# Substitutions in a nanobody directed at prefoldin subunit 4

The target was prefoldin subunit 4 from Pentapetalae.

Target sequence: MQQGGGSDAEVTWEDQQNINKFGRLNNRFHELEDEIKFAKETNENLEDASNELILTDEEVVRLQIGEVFAHVPKEEVETRIEEMKEANSKNLEKLEEEKESILTQMAELKKILMTKGRFGFK

Starting nanobody, numbered sequentially along the chain: EVQLVESGGGLVQAGESLRLSCAASGSIFFKSLVGWYRQPPGKQREGVAAINSSNKASYAESVKGRFAISKANAKNTVYLQMNSLRPEDTAVYYCKVIGRRGSYWGQGTQVTVSS

Modelled complex:
Amino acid sequence: MQQGGGSDAEVTWEDQQNINKFGRLNNRFHELEDEIKFAKETNENLEDASNELILTDEEVVRLQIGEVFAHVPKEEVETRIEEMKEANSKNLEKLEEEKESILTQMAELKKILMTKGRFGFK
Amino acid sequence: EVQLVESGGGLVQAGESLRLSCAASGSIFFKSLVGWYRQPPGKQREGVAAINSSNKASYAESVKGRFAISKANAKNTVYLQMNSLRPEDTAVYYCKVIGRRGSYWGQGTQVTVSS
Repeated sequence: MQQGGGSDAEVTWEDQQNINKFGRLNNRFHELEDEIKFAKETNENLEDASNELILTDEEVVRLQIGEVFAHVPKEEVETRIEEMKEANSKNLEKLEEEKESILTQMAELKKILMTKGRFGFK
Repeated sequence: EVQLVESGGGLVQAGESLRLSCAASGSIFFKSLVGWYRQPPGKQREGVAAINSSNKASYAESVKGRFAISKANAKNTVYLQMNSLRPEDTAVYYCKVIGRRGSYWGQGTQVTVSS
């Protein structure tokens, strides 16, 4: 297989692979932004629910589980919501770490492609 | 082993202000939901104010606009600023911290508002 010894005017096979990888990373970046937004909104909703539970006077609350209601001690629901917030916060942390990694990789590819005059495609 | 200690209660006249403090051992407030409750004489304990891990505050309608909850993470302390106090605000005030393993209550601090 011939490695492309292409002219400065031609896109090499290596250039095409880097262009494609940048495109995949860019797509994943936008997916991550949506996932991060959803995770933040989920935490906000859980925070609001927790605050409202403190302000209710009832010691037993009704929870909908599918099509039925269960009477559950308020403190149990409060604890469960705190568990959900912690789990979602850990998920959010992982998403932010992946986003940082993707931004680093895209910056490297952008630098490589700019050196060859290839940047600007997206 | 979380310990909560309320302070700042006392006897005041209507219209005056008090600031309650709730100090906790460790860094529990940083990630925990904190509430202030009160138990008026002869009545059930009721929720007054809450502050969550995102520093969002919520208030019972009876105290909205008069009370303010805040926290000082560096001091591991939550405050309840109570302004324009009324005789009906007379109660034992408790702080409560809600974590994933259950809730923790302080011992309470008495607030008495005379006319």

All structures and binding effects reported here were predicted by computation, and none was measured experimentally.

1. The first design changed the binder's arginine 100 to tryptophan in CDR3, where the arginine had formed a salt bridge with the target's Glu86. The predicted hold on the target was essentially unchanged, and the starting sequence remained the reference. Tryptophan lay against the target's Glu82, Glu83 and Glu86, so broader packing may have offset the lost charge pair.

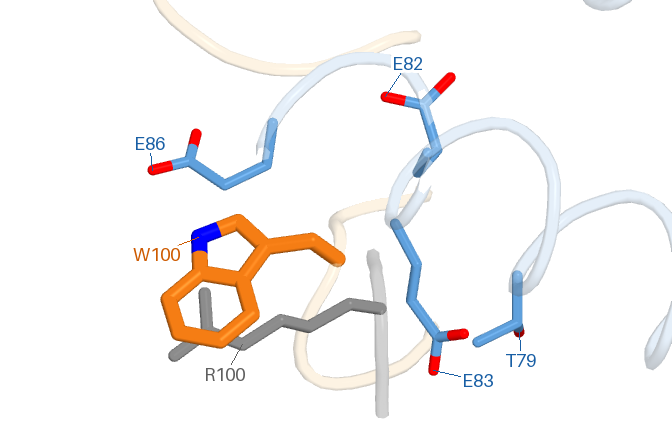
Arginine 100 to tryptophan near Glu82, Glu83 and Glu86, with the old side chain in gray, the new in orange and target residues in blue. Each close-up shows one of several predicted models, with close polar atoms joined by dashes; a bond that most other predictions lack is treated as absent in the text.

2. In CDR2, serine 58 to aspartate replaced a residue hydrogen-bonded to the target's Asn51. Predicted affinity came out ahead, and this design became the reference. Aspartate kept the same contacts, which left the gain largely unexplained, although a carboxylate may accept a stronger hydrogen bond from the asparagine amide.

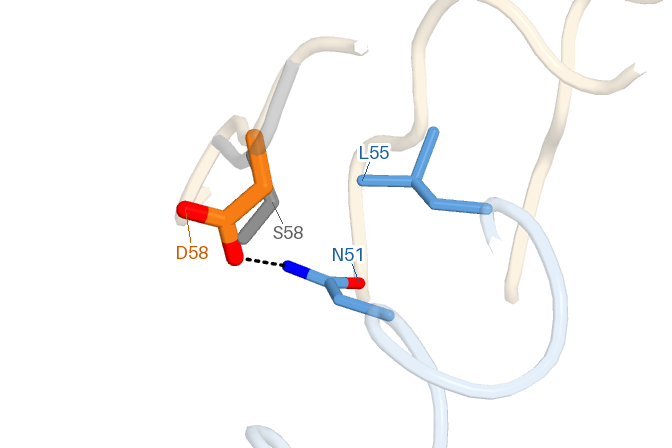
Serine 58 to aspartate beside the target's Asn51 and Leu55.

3. Alanine 50 to tryptophan was combined with alanine 57 to threonine in CDR2. Ala50 had rested against the target's Asn51 and Ile54, whereas Ala57 only grazed Asn51. The predicted complex was much weaker, and the pair was discarded. No reliable binding arrangement emerged. An indole may have been too large for position 50, but neither substitution was tested alone.

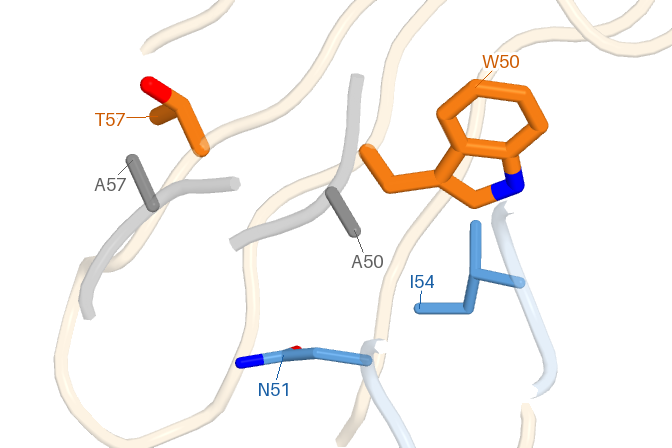
Alanine 50 to tryptophan and alanine 57 to threonine near the target's Asn51 and Ile54.

4. Aspartate 58 to glutamate and arginine 100 to glutamate altered the partners of the target's Asn51 and Glu86, respectively. The binder was predicted to stick far less tightly, and the reference stood. Its placement was too uncertain to assign contacts. Repulsion between the new Glu100 and the target's glutamates was a plausible cause, as was excess length at position 58.

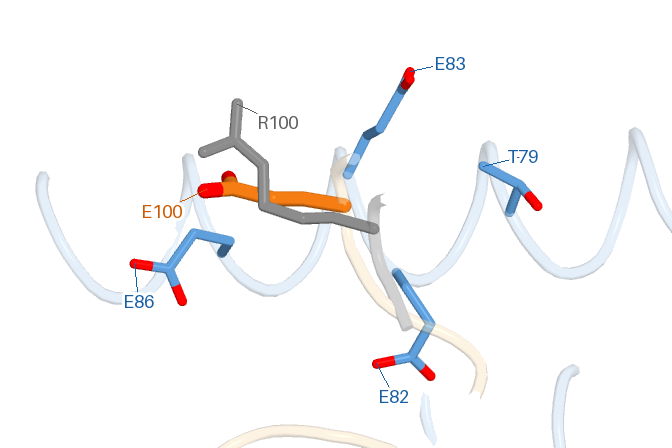
Arginine 100 to glutamate near the target's Glu82, Glu83 and Glu86.

5. Serine 54 to arginine accompanied tyrosine 59 to tryptophan in CDR2. The serine had hydrogen-bonded to the target's Glu47, and the tyrosine had brushed its Leu55. The modelled hold loosened, and neither was kept. Arginine formed salt bridges with the target's Glu44, Glu47 and Asp48, while tryptophan remained peripheral. The binder's Asn52 lost its bond to the Glu47 backbone, perhaps signalling a less favorable loop fit.

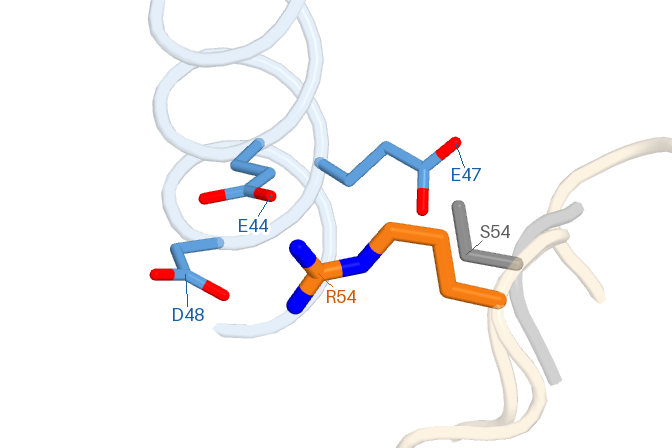
Serine 54 to arginine with the target's Glu44, Glu47 and Asp48.

6. Alanine 50 to asparagine was paired with lysine 96 to arginine in CDR3. The alanine had contacted the target's Asn51 and Ile54, and the lysine had formed salt bridges with its Glu75 and Glu78. Computed affinity fell far behind, and the design was dropped. No dependable pose was found. As in design 3, crowding at position 50 was a possible but unisolated cause.

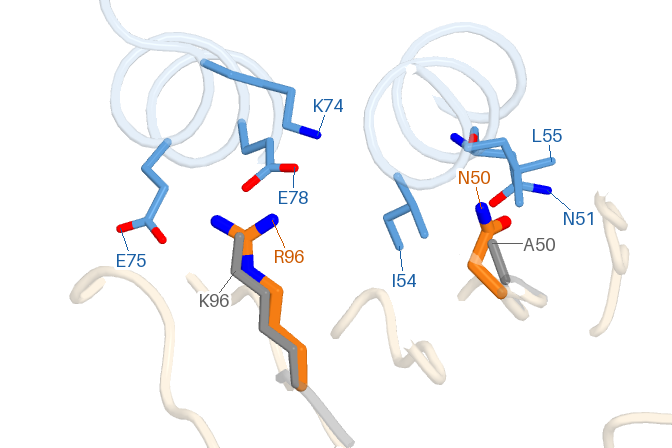
Alanine 50 to asparagine and lysine 96 to arginine, overlaid on the reference pose near the target's Asn51, Ile54, Glu75 and Glu78.

7. Glycine 99 to histidine added a side chain where CDR3 only skirted the target's Thr79 and Glu82. The predicted complex was about as tight as before, and glycine was retained. Histidine made equally little contact, suggesting that it pointed away from the interface.

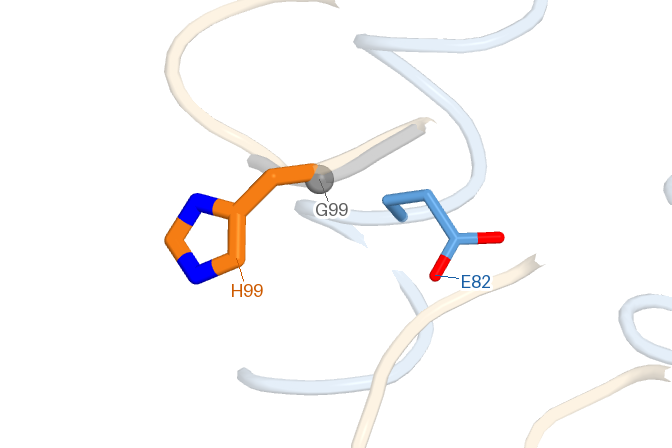
Glycine 99 to histidine near the target's Glu82.

8. Isoleucine 98 to valine and arginine 100 to proline were introduced together in CDR3. The isoleucine had packed against the target's Ile54 and Glu78, and the arginine against its Glu83 and Glu86. The binder was predicted to stick more tightly, making this the new reference. Valine met the target's Glu78 and Glu82, proline lay across Glu82, Glu83 and Glu86, and the binder's Arg101 took over the salt bridge to Glu86. A more compact, stiffer loop may have fitted the helix better, although the credit could not be divided.

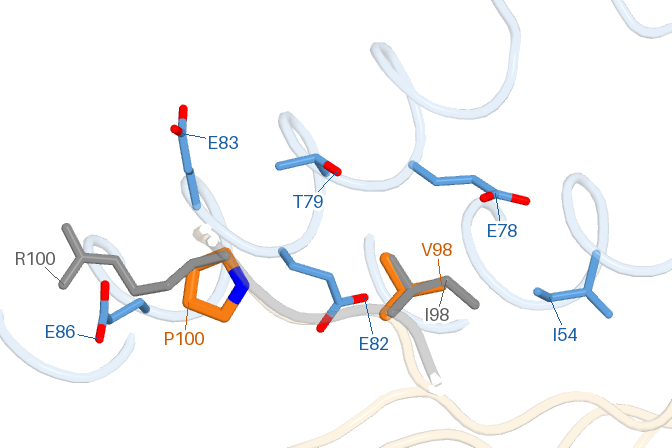
Isoleucine 98 to valine and arginine 100 to proline with the target's Ile54, Glu78, Glu82 and Glu86.

9. Leucine 33 to methionine in CDR1 came with glycine 102 to isoleucine in CDR3. The leucine had contacted the target's Ser50 and Ile54, while the glycine scarcely reached its Thr79. The predicted hold loosened greatly, and both were rejected. Methionine extended to the target's Asn51, and the binder's Asn52 lost hydrogen bonds to Glu47 and Asn51. The longer chain may have displaced CDR2, or isoleucine, still peripheral, may have strained CDR3.

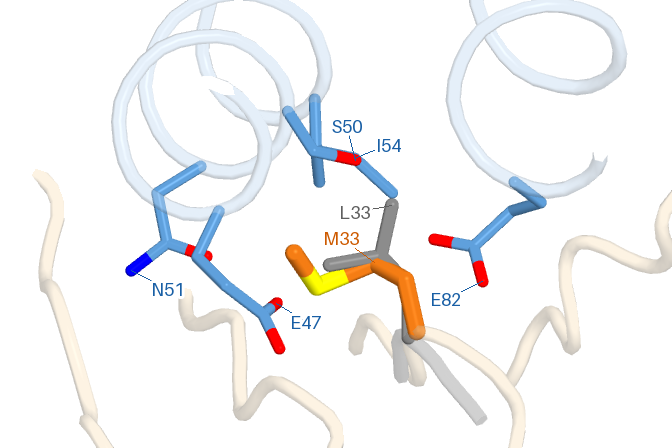
Leucine 33 to methionine near the target's Ser50, Asn51 and Ile54.

10. Tyrosine 59 to isoleucine exchanged a residue in marginal contact with the target's Leu55. Predicted affinity came out about even, so the reference stayed. Isoleucine was similarly remote, implying that the aromatic ring had contributed little.

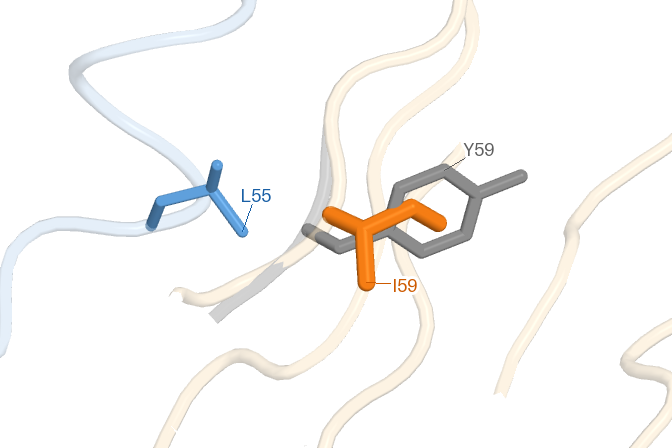
Tyrosine 59 to isoleucine beside the target's Leu55.

11. Serine 54 to aspartate and aspartate 58 to serine replaced residues hydrogen-bonded to the target's Glu47 and Asn51, respectively. The modelled complex was weaker, and the design was set aside. The new aspartate placed negative charge beside Glu47, and the restored serine barely reached Asn51. Either could have been responsible.

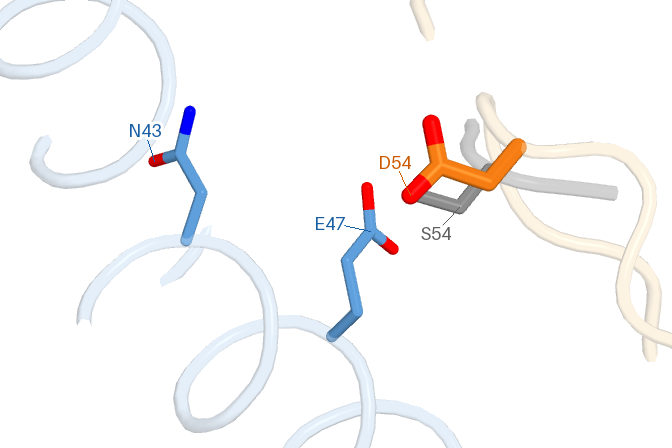
Serine 54 to aspartate near the target's Asn43 and Glu47.

12. Leucine 33 to valine shortened the side chain facing the target's Ser50 and Ile54. The binder was predicted to stick more tightly, and valine entered the reference. It kept both contacts and added the target's Glu82. The binder's Tyr37 gained a hydrogen bond to the Ile54 backbone, its Ser53 gained one to Lys85, and its Asn52 now bonded Asn51 through the backbone instead of the side chain. The smaller residue probably let the surfaces settle closer.

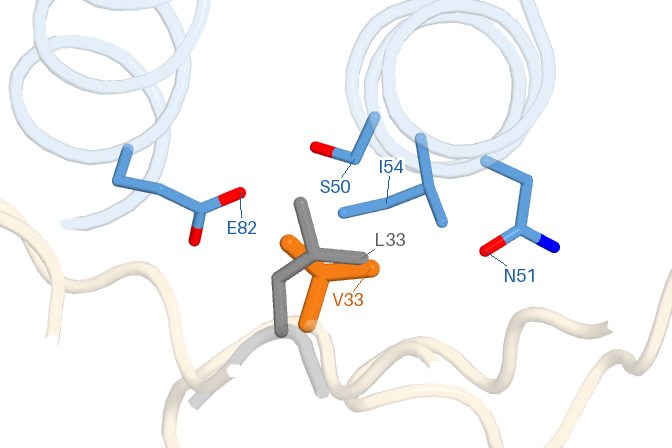
Leucine 33 to valine with the target's Ser50, Ile54 and Glu82.

13. Serine 32 to tyrosine in CDR1 was combined with serine 54 to isoleucine. The first serine had grazed the target's Glu82, and the second had hydrogen-bonded to its Glu47. The predicted hold was little changed, and neither was adopted. Tyrosine stayed at the margin, while isoleucine packed against Glu47 without hydrogen bonds, suggesting that those bonds were dispensable.

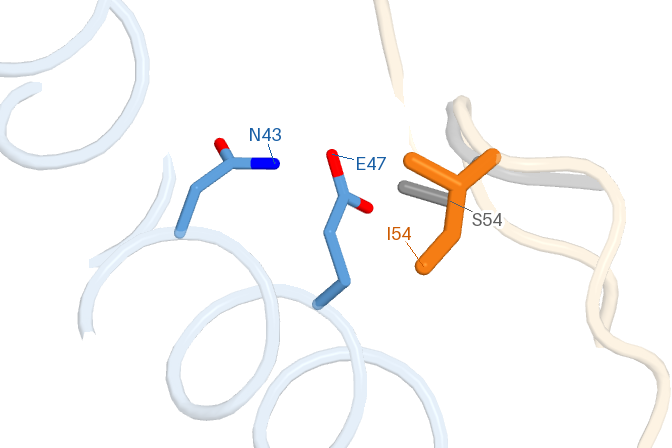
Serine 54 to isoleucine near the target's Asn43 and Glu47.

14. Serine 103 to proline altered a CDR3 residue lightly touching the target's Glu75. Computed affinity came out behind, and serine was kept. Proline packed against Glu75, but the binder's Ser54 lost its backbone bond to the target's Glu47. Constraining the loop here may have shifted the whole binder.

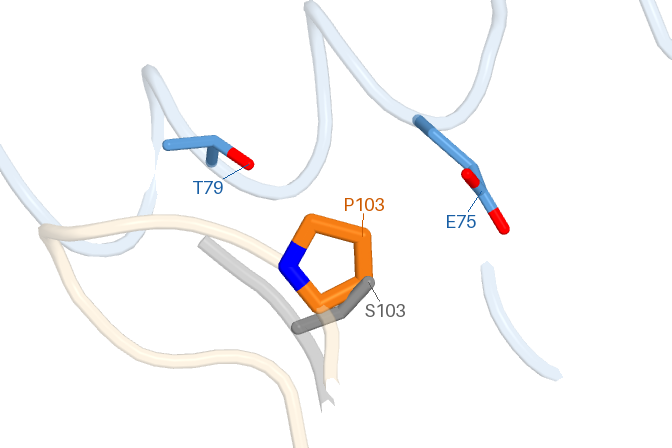
Serine 103 to proline near the target's Glu75 and Thr79.

15. Serine 32 to tyrosine was next tested alone, at the edge of the target's Glu82. The predicted complex was hardly different, leaving the reference in place. Tyrosine hydrogen-bonded to the target's Glu86, but the binder's Arg101 lost its salt bridge there and its Ser53 lost Lys85. Gains and losses apparently cancelled.

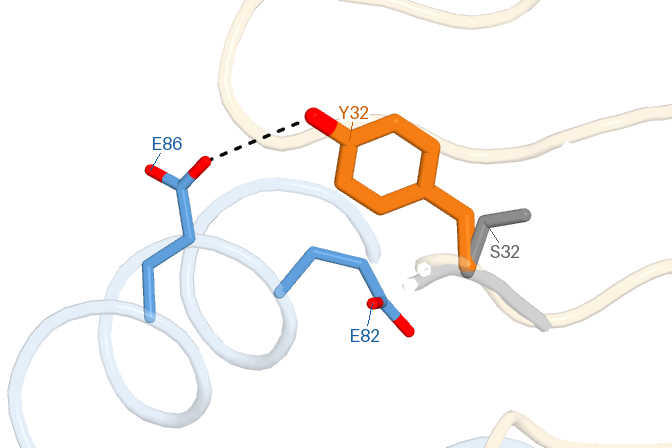
Serine 32 to tyrosine with the target's Glu82 and Glu86.

16. Valine 98 to isoleucine and proline 100 to arginine restored the original residues along the target's helix from Glu78 to Glu86. The binder was predicted to stick far less tightly, and the reversal was rejected. Arginine regained its salt bridge with Glu86, but neither residue packed against Glu82, and CDR2 lost hydrogen bonds to the target's Glu47 and Asn51. Fit appeared to matter more than this charge pair.

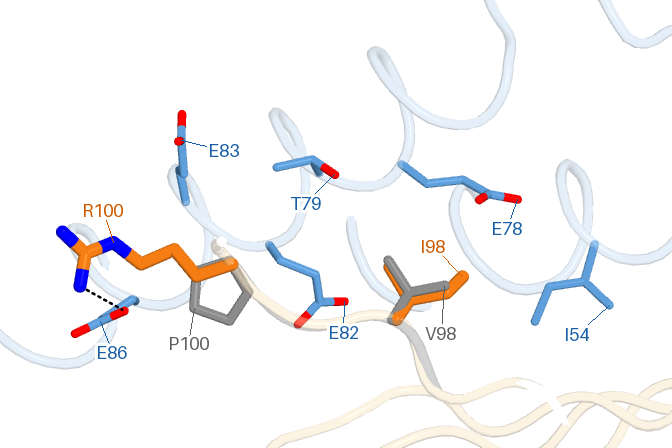
Valine 98 to isoleucine and proline 100 to arginine near the target's Ile54, Glu78, Glu82 and Glu86.

17. Lysine 56 to asparagine in CDR2 accompanied valine 98 to arginine. The lysine had formed a salt bridge with the target's Asp48, and the valine had contacted its Glu78 and Glu82. The modelled hold loosened, and the reference stood. Arginine paired with Glu78 and hydrogen-bonded to the target's Thr79, but the Asp48 bridge disappeared, as did the bond from the binder's Tyr37 to Ile54. Either the missing charge or the added bulk could have explained the decline.

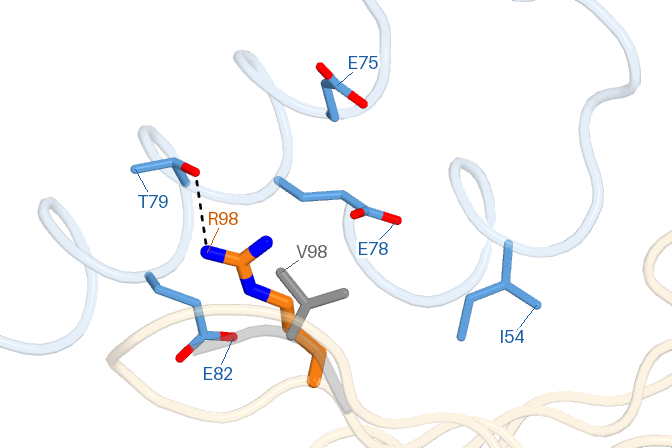
Valine 98 to arginine with the target's Glu78, Thr79 and Glu82.

18. Serine 53 to valine in CDR2 was paired with valine 98 to isoleucine. The serine had hydrogen-bonded to the target's Glu47 and Lys85, and the valine had packed against its Glu78 and Glu82. Predicted affinity fell behind, and neither was carried forward. Position 53 kept only its backbone bond to Glu47. Isoleucine reached the target's Ile54, which lost contact with the binder's Val33 and its bond to Tyr37, suggesting crowding in addition to the lost hydroxyl.

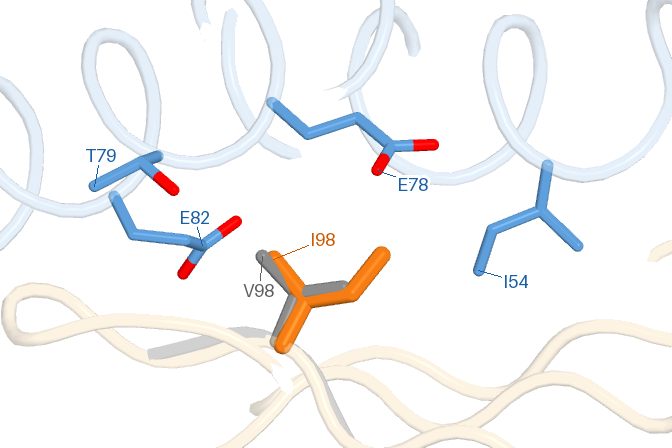
Valine 98 to isoleucine near the target's Ile54, Glu78 and Glu82.

19. Serine 54 to isoleucine was tested alone, replacing a hydrogen-bonding partner of the target's Glu47. The predicted complex was about as tight as the reference, which was retained. Isoleucine again only packed against Glu47, so nonpolar contact may have compensated for the lost bonds.

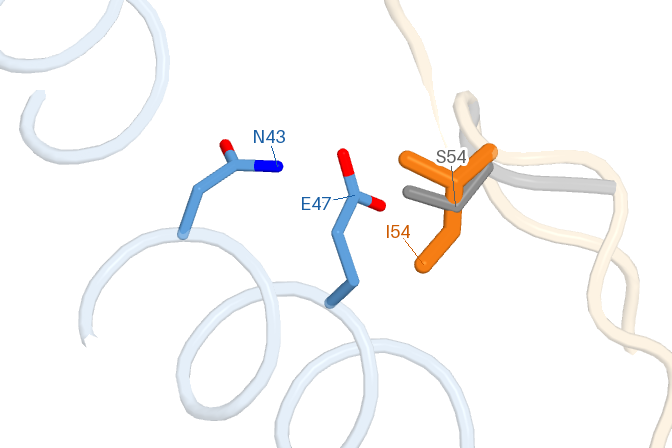
Serine 54 to isoleucine beside the target's Asn43 and Glu47.

Design 12 was the best overall, carrying leucine 33 to valine, serine 58 to aspartate, isoleucine 98 to valine and arginine 100 to proline. Its predicted binding far exceeded that of the starting nanobody, although its interface was modelled with only moderate confidence.

Final sequence: EVQLVESGGGLVQAGESLRLSCAASGSIFFKSVVGWYRQPPGKQREGVAAINSSNKADYAESVKGRFAISKANAKNTVYLQMNSLRPEDTAVYYCKVVGPRGSYWGQGTQVTVSS

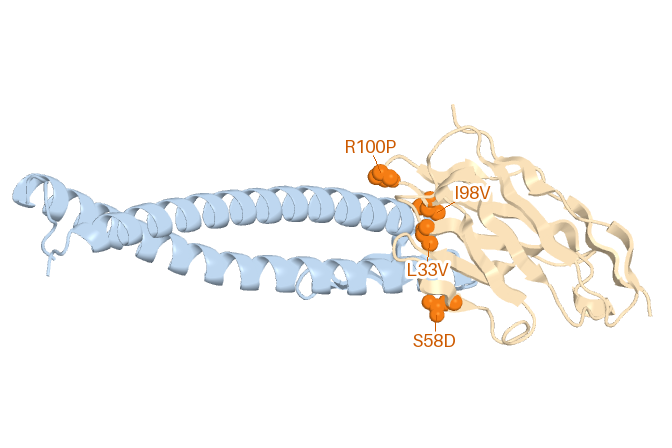
The final complex, with the target in pale blue, the binder in pale orange and the substituted side chains as orange spheres.

The predictions favored compact residues fitted closely against the target's helices. Around the target's Ile54, the binder used Val33, a small Ala50 and the framework residue Tyr37. In CDR2, polar Asn52, Ser53 and Asp58 supplied hydrogen bonds to the target's Glu47, Asn51 and Lys85. In CDR3, Val98 and Pro100 together covered the target's Glu78, Glu82, Glu83 and Glu86. Positive charge at binder positions 56, 96 and 101 paired with Asp48, Glu78 and Glu86, though its value was never isolated. Binder positions 32, 54, 59 and 99 each tolerated a very different side chain.

The predictions disfavored proline at binder position 103 and, in paired substitutions only, larger residues at 33, 50 and 98 and negative charge at 54 or 100. Although the target surface was acidic, designs that added arginine salt bridges were not predicted to bind better, and close fit appeared to be the safer guide.